# A strand edge and its neighboring helix: binding an Hsp90 activator homologue

A glutamine, able both to donate and to accept hydrogen bonds, sits on a helix beside an exposed β-strand, in a site bordered by arginines. The site belongs to the target, an Activator of Hsp90 ATPase homologue 1/2-like C-terminal domain-containing protein from Pseudomonadota, and its partner is a 65-residue minibinder. Every structure and effect described here is a computed prediction, untested by experiment.

Target sequence: MSAAVIVALRVAATPGAAFAAFTRDIGIWWRSHPLFQLSRGGDGVLRFDPAGPGGRLVTRFDDGTEWEIGAVRYWLPGERLAFAWRLPSFRDDQTTEVDVRFEAVGGETRVIVEHRGWDAIPQSHVARHGFELLLFQRRLGEFWRGLLKGMGERF

Starting binder: VKVRSKEELLDYLLDYFDKEDPNWTVIIIFSDDDESSAYFWFEFRNDDNDSEYEIDPDSFEFVED

The binder's second strand pairs with the target's first, with binder V26, I28 and F30 forming backbone hydrogen bonds to target A8, I6 and A4. The binder's first helix covers the adjoining sheet, while its I27, I29 and W41 meet the helix bearing the glutamine, target Q137. All substitutions are in the binder, and each variant is made from and compared with the template, the best design up to that point.

## The sheet face and the arginines

For L14E + D18A + I27K, predicted binding moves sharply downward. No reliable pose emerges. In the template, helix residues L14 and D18 cover target I112 and pair with target R10 and R110, respectively, while strand residue I27 lies against target V7, G141 and R145. Charging nonpolar contacts while deleting salt bridges is plausibly too costly, though the effects cannot be separated.

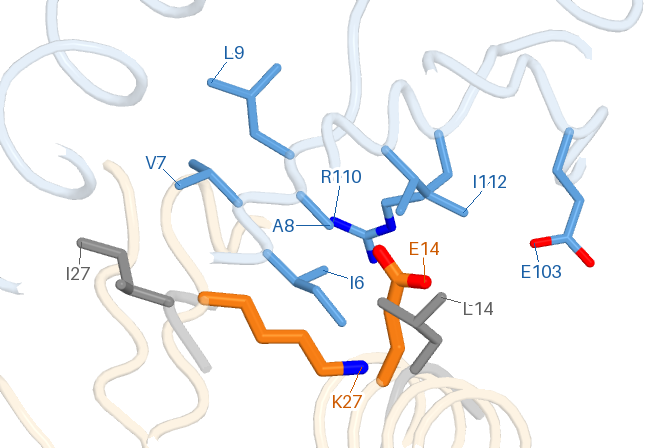
I27K and L14E laid onto the earlier pose near target V7, R110 and I112, with old side chains gray, new ones orange and target residues blue. Only one of the repeated predictions is pictured each time, with dashes for its possible hydrogen bonds; only those that persist from model to model count as bonds in the text.

With F17L + W41E, predicted affinity improves greatly. In the helix, L17 reaches target A8, where F17 had no lasting contact. On the third strand, W41 merely rested against target R138, whereas E41 forms a salt bridge with it. A carboxylate suits this basic patch, but either substitution may supply the gain. Both enter the template.

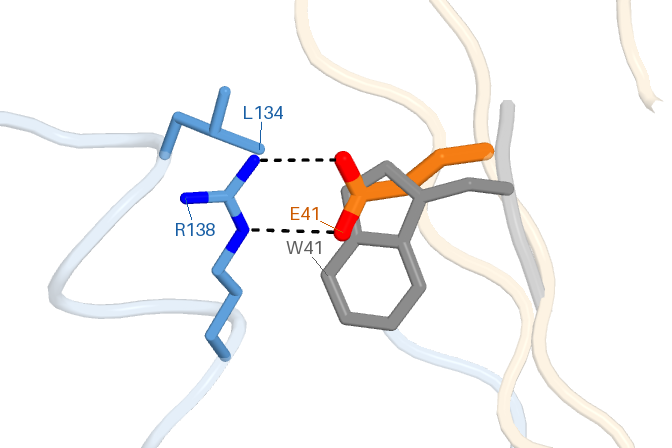
W41E with target L134 and R138.

## The paired strand

Taken together, I29V + F30Y appear to disfavor binding in the model. Valine, a carbon shorter, keeps target Q137 and R138 but loses L134. Y30 preserves the backbone hydrogen bonds while giving up the phenylalanine's contacts with target M1 and I6. Thinner nonpolar packing on both faces of the strand may explain the decline.

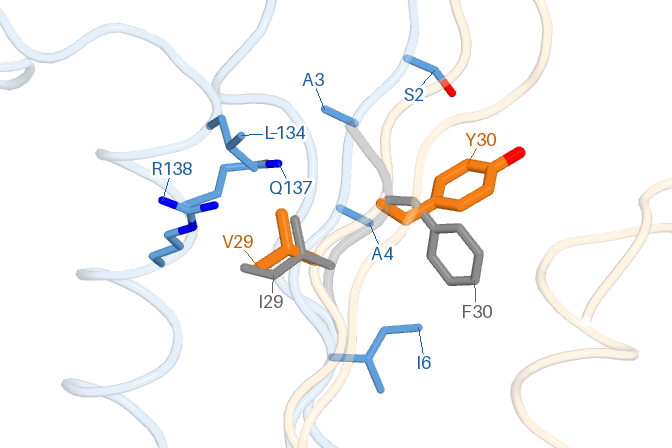
F30Y and I29V with target I6, L134, Q137 and R138.

The predicted effect of I28T + I29F + F30H is a large reduction in binding. The model finds no dependable arrangement for the complex. I28 and F30, which both cover target I6, become more polar, and a ring replaces I29 against the target helix, so the center of the pairing is probably disturbed from both sides.

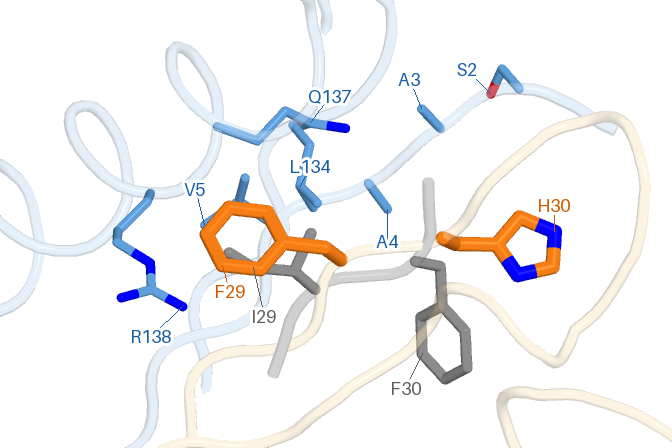
F30H and I29F with target A4, V5, Q137 and R138.

If the binder takes on I28W + S31M, its engagement will likely be severely impaired. W28 retains both the backbone bond and the contact with target I6, but binder L14 and L17 lose target I112 and A8, perhaps because the indole crowds the helix. In the following loop, M31 touches target L134 and forfeits the serine's hydrogen bond to Q137.

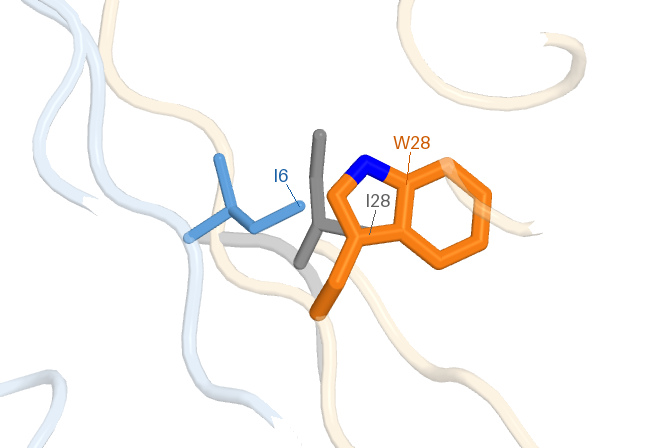
I28W with target I6.

## The ends of the binder helix

The modeled complex suggests that K6E + D32R + E43M loosens binding considerably. Helix residue K6 forms a salt bridge with target E114, which a glutamate cannot. R32 adds a loop backbone bond to target S2, and M43 removes a third-strand acid from beside target E142. These apparent benefits seem too small to offset the lost ion pair and the loss of binder D18 and E20 hydrogen bonds to target R10.

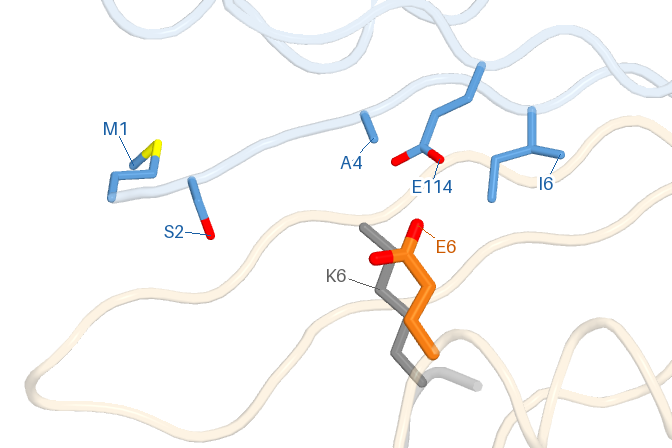
K6E with target M1, I6 and E114.

For K6F + D21E + P22E, the predicted direction is steeply downward. F6 finds target I6 but abandons E114, while loop positions 21 and 22 lose their slight contact with target R10. The broken salt bridge is a feature shared with the previous variant, although removing proline may also unsettle the loop.

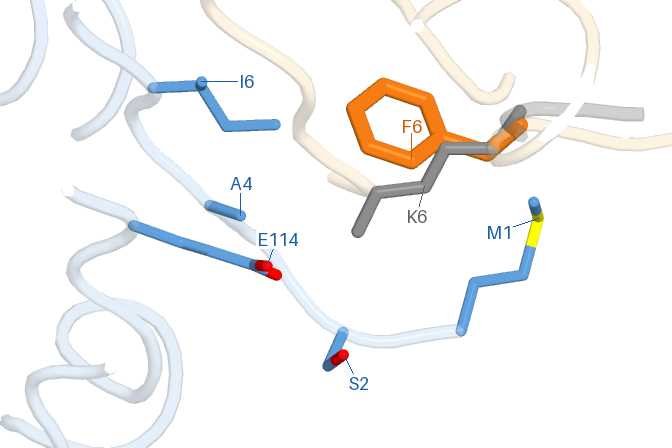
K6F with target M1, I6 and E114.

## Side chains along the sheet

With V26L + F30Y, predicted affinity is roughly maintained, and the template stays. Both strand positions keep their backbone bonds while losing side-chain contacts, with target A8 and with target M1 and I6, respectively. Binder S31 also releases target Q137. New contacts, including binder K6 with target I6 and binder I29 with target V5, may compensate. Tyrosine at 30 is therefore tolerable in at least this setting.

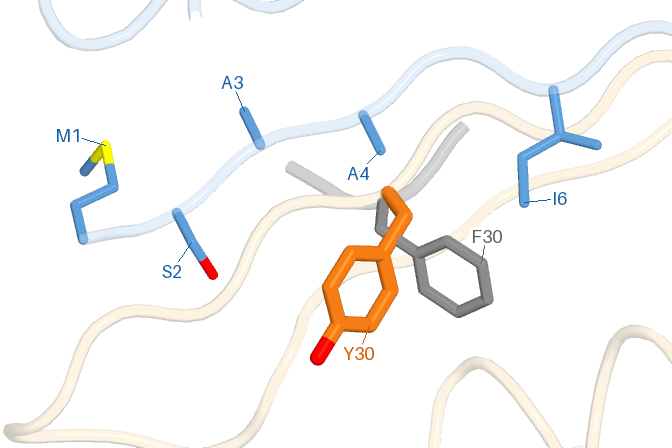
F30Y with target M1, A4 and I6.

As a set, L14Y + I28N + D47Y appear to disfavor binding, and the modeled pose shifts. N28 leaves target I6 for Q137, and binder I29 now bonds to the backbone of target A4, suggesting a slipped strand register. Y14 keeps target I112 but loses R110, and loop residue Y47 touches target R145 without the aspartate's salt bridge.

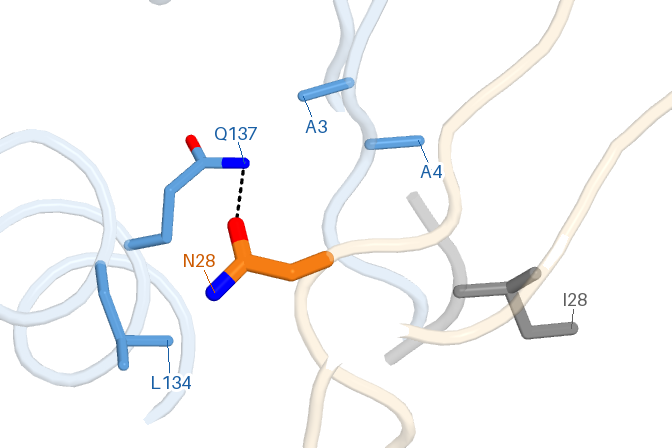
I28N with target A4, L134 and Q137, the old binder laid onto the new pose.

Judged against the template, the predicted effect of D21N + I27L + F30M is a reduction in binding. N21 drifts from target R10, and L27 retains target G141 while losing V7, E142 and R145. M30 still meets target M1 but loses I6 and the backbone bond to Q137. Side chains of similar size may simply fit this strand less well.

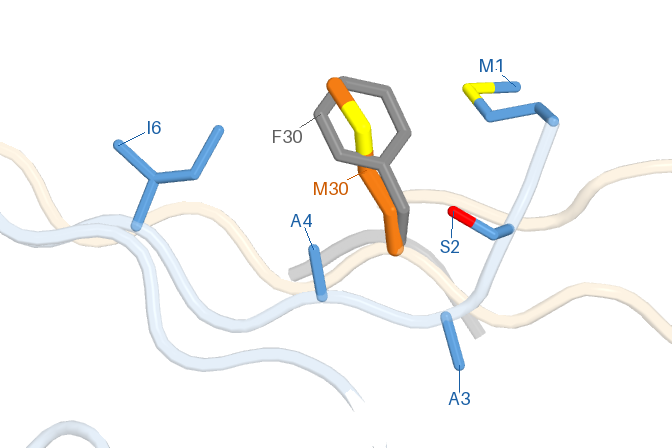
F30M with target M1, A4 and I6.

If the binder takes on L14F + P22L + I27T, its engagement will likely be enhanced. F14 keeps target R110 and I112 and extends to A8, which binder L17 relinquishes; a flat, nonpolar ring seems well suited to this sheet face. T27, β-branched like isoleucine, holds only target V7, and L22 just grazes target R10. Binder D21 now forms a salt bridge with that arginine, and binder N49 hydrogen-bonds to target R145. The credit cannot be divided, and all three substitutions enter the template.

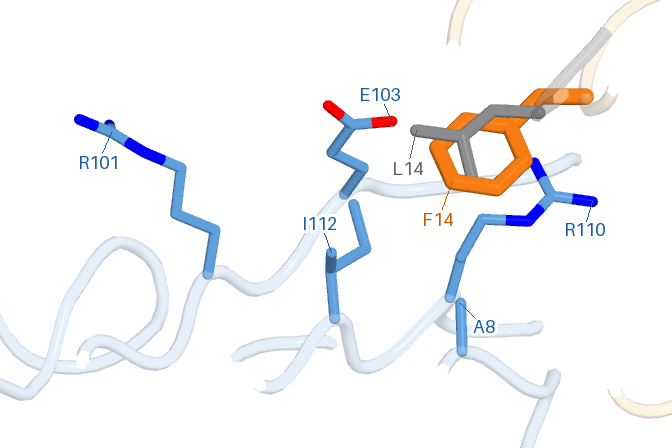
L14F with target A8, R110 and I112.

## Against the target helix

The modeled complex suggests that I29V + D47L loosens binding greatly. V29 keeps target Q137 but no longer reaches R138. Loop residue L47 gains contact and a backbone bond with target K149, yet the hydrogen bonds from binder S31 to target Q137 and binder N49 to target R145 disappear. The smaller residue at 29 may give the neighboring contacts less support.

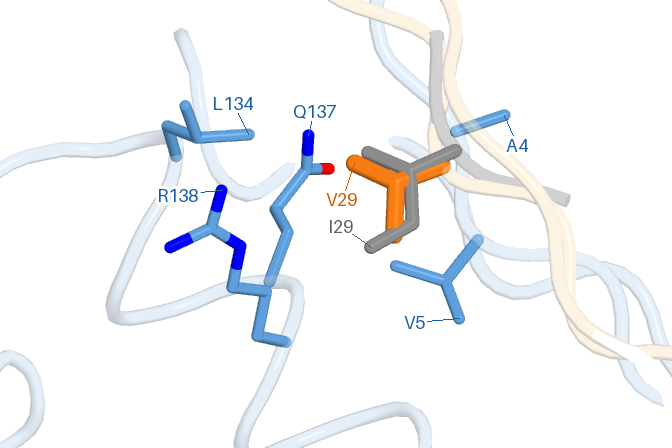
I29V with target L134, Q137 and R138.

For T25A + S31I + Y39T, predicted binding heads strongly downward. At the start of the paired strand, A25 still touches target R145, but neighboring V26 loses its side-chain contact with target A8. I31 keeps target L134 but has no hydroxyl for Q137, and loop residue T39 loses the tyrosine's contact with L134.

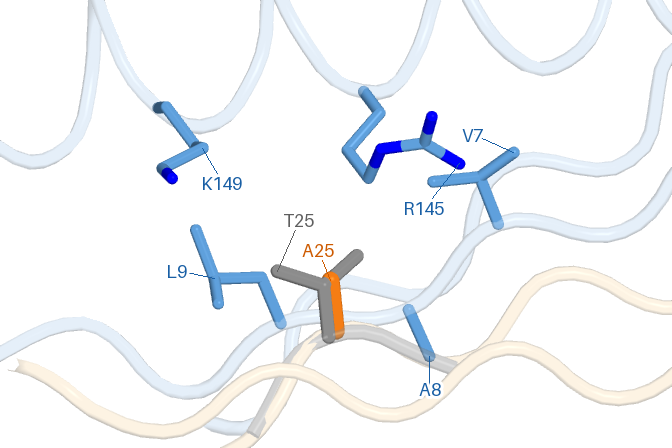
T25A with target A8, L9 and R145.

With F14V + D18E + I29W, predicted affinity worsens markedly. V14 touches only target R110, uncovering A8 and I112, while E18 preserves the R110 salt bridge. W29 adds target V5 and a hydrogen bond to the Q137 backbone, but binder S31 loses its own bond to that glutamine. Extra contact at 29 does not appear to repay the losses.

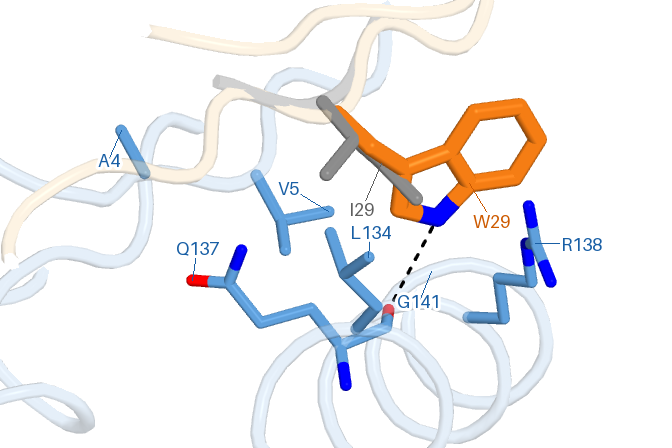
I29W with target V5, Q137, R138 and G141.

In combination, V26I + T27S + I29Y appear to disfavor binding strongly in the model. I26 behaves much like valine at target A8, whereas S27, lacking threonine's methyl, only brushes target I6 and V7. Y29 spreads to target V5 and G141, and binder S31 again releases target Q137. A ring may be too bulky between strand and helix.

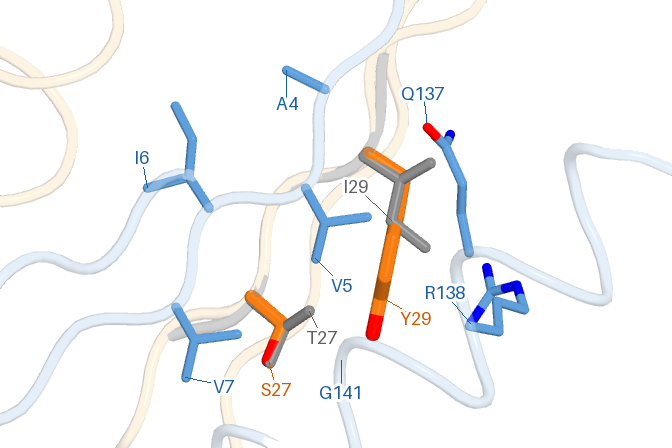
I29Y and T27S with target V5, V7, Q137 and G141.

The predicted effect of T25A + S31I is a large reduction in binding. Since Y39 is retained, the earlier decline did not require Y39T. A25 stays against target R145, but binder N49 loses that arginine and binder V26 loses its side-chain contact with target A8. I31 touches target L133 and L134 without bonding to Q137. Weaker strand propensity at 25, the missing hydroxyl at 31, or both could be responsible.

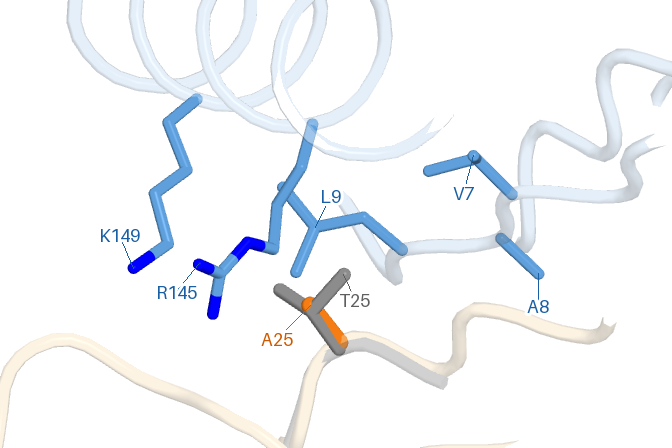
T25A with target V7, A8 and R145.

## Both flanks of the strand pair

If the binder takes on L22M + I28T + R45Q, its engagement will likely be greatly impaired. M22 remains peripheral to target R10. On the third strand, Q45 relieves a like-charge approach to target R145 but gives up most of the contact. T28 keeps its backbone bond while its side chain loses target I6, and binder S31 lets go of target L134 and Q137. Backbone pairing alone seems insufficient at 28.

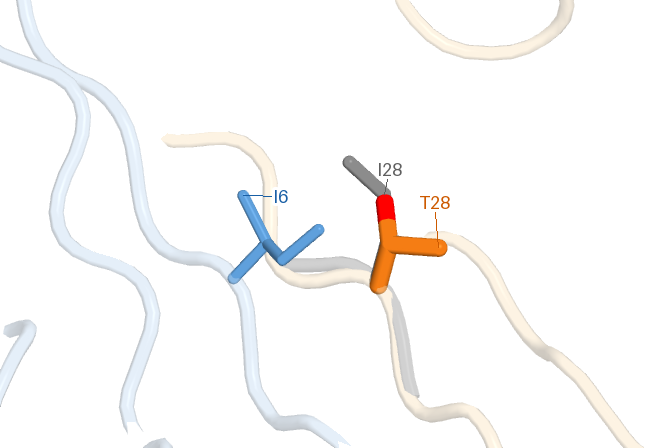
I28T with target I6.

The modeled complex suggests that K6F + D18E loosens binding substantially. E18 still pairs with target R110, although binder D21 loses its salt bridge to target R10. F6 keeps target I6 but loses M1 and E114. The missing lysine charge is the more obvious suspect, but the longer acid is not cleared.

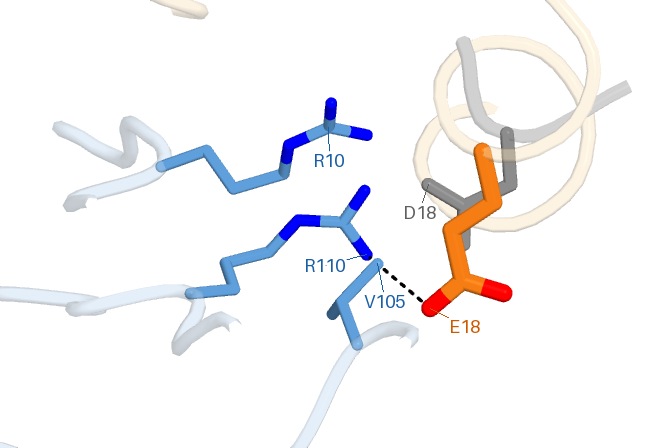
D18E with target R10, V105 and R110.

For I29V + F30Y, now on the newer template, the predicted direction is downward. V29 keeps target Q137 and R138, while Y30 loses target M1 and I6, and binder S31 loses target L134 and Q137. Because F30Y is tolerated alongside V26L, suspicion falls on the valine, though its own contacts do not explain the result.

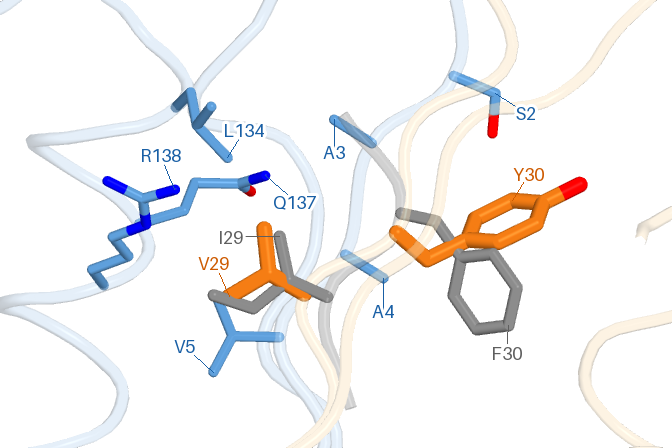
F30Y and I29V with target A4, V5, Q137 and R138.

## The assembled interface

The best design carries L14F + F17L + P22L + I27T + W41E. It has a confidently modeled interface and is predicted to bind far better than the starting binder.

Final binder: VKVRSKEELLDYLFDYLDKEDLNWTVTIIFSDDDESSAYFEFEFRNDDNDSEYEIDPDSFEFVED

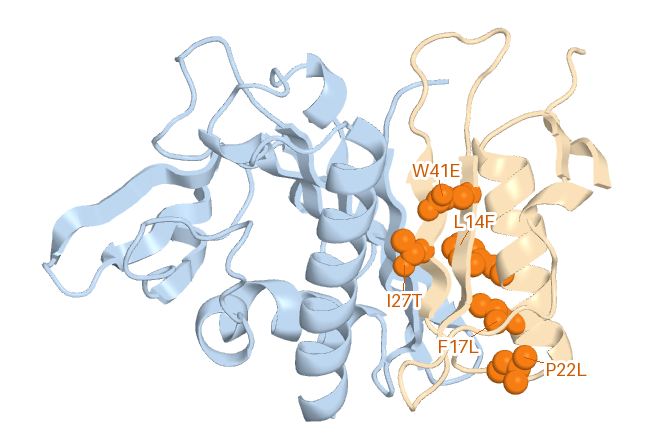
The whole final complex, with the target pale blue, the binder pale orange and side chains that differ from the start as orange spheres.

The predictions favor a binder that continues the target's sheet through positions 26, 28 and 30 and covers the junction with nonpolar side chains: isoleucine at 28 and preferably phenylalanine at 30 over target I6, and phenylalanine at 14 over target A8 and I112. Toward the target helix, they favor a β-branched residue at 27 against target V7, isoleucine at 29 against target Q137 and R138, threonine at 25, and a small hydrogen-bonding serine at 31.

Around this core, the favored charges complement the target's: binder K6 for E114, D18 for R110, D21 for R10 and E41 for R138. The models discourage removing the charge at 6, polar or oversized residues at 28, shrinking 29 or making it aromatic, charged or small residues at 14, and bulky nonpolar residues at 31. Because every variant combines substitutions, these preferences are inferences, firmest where they recur.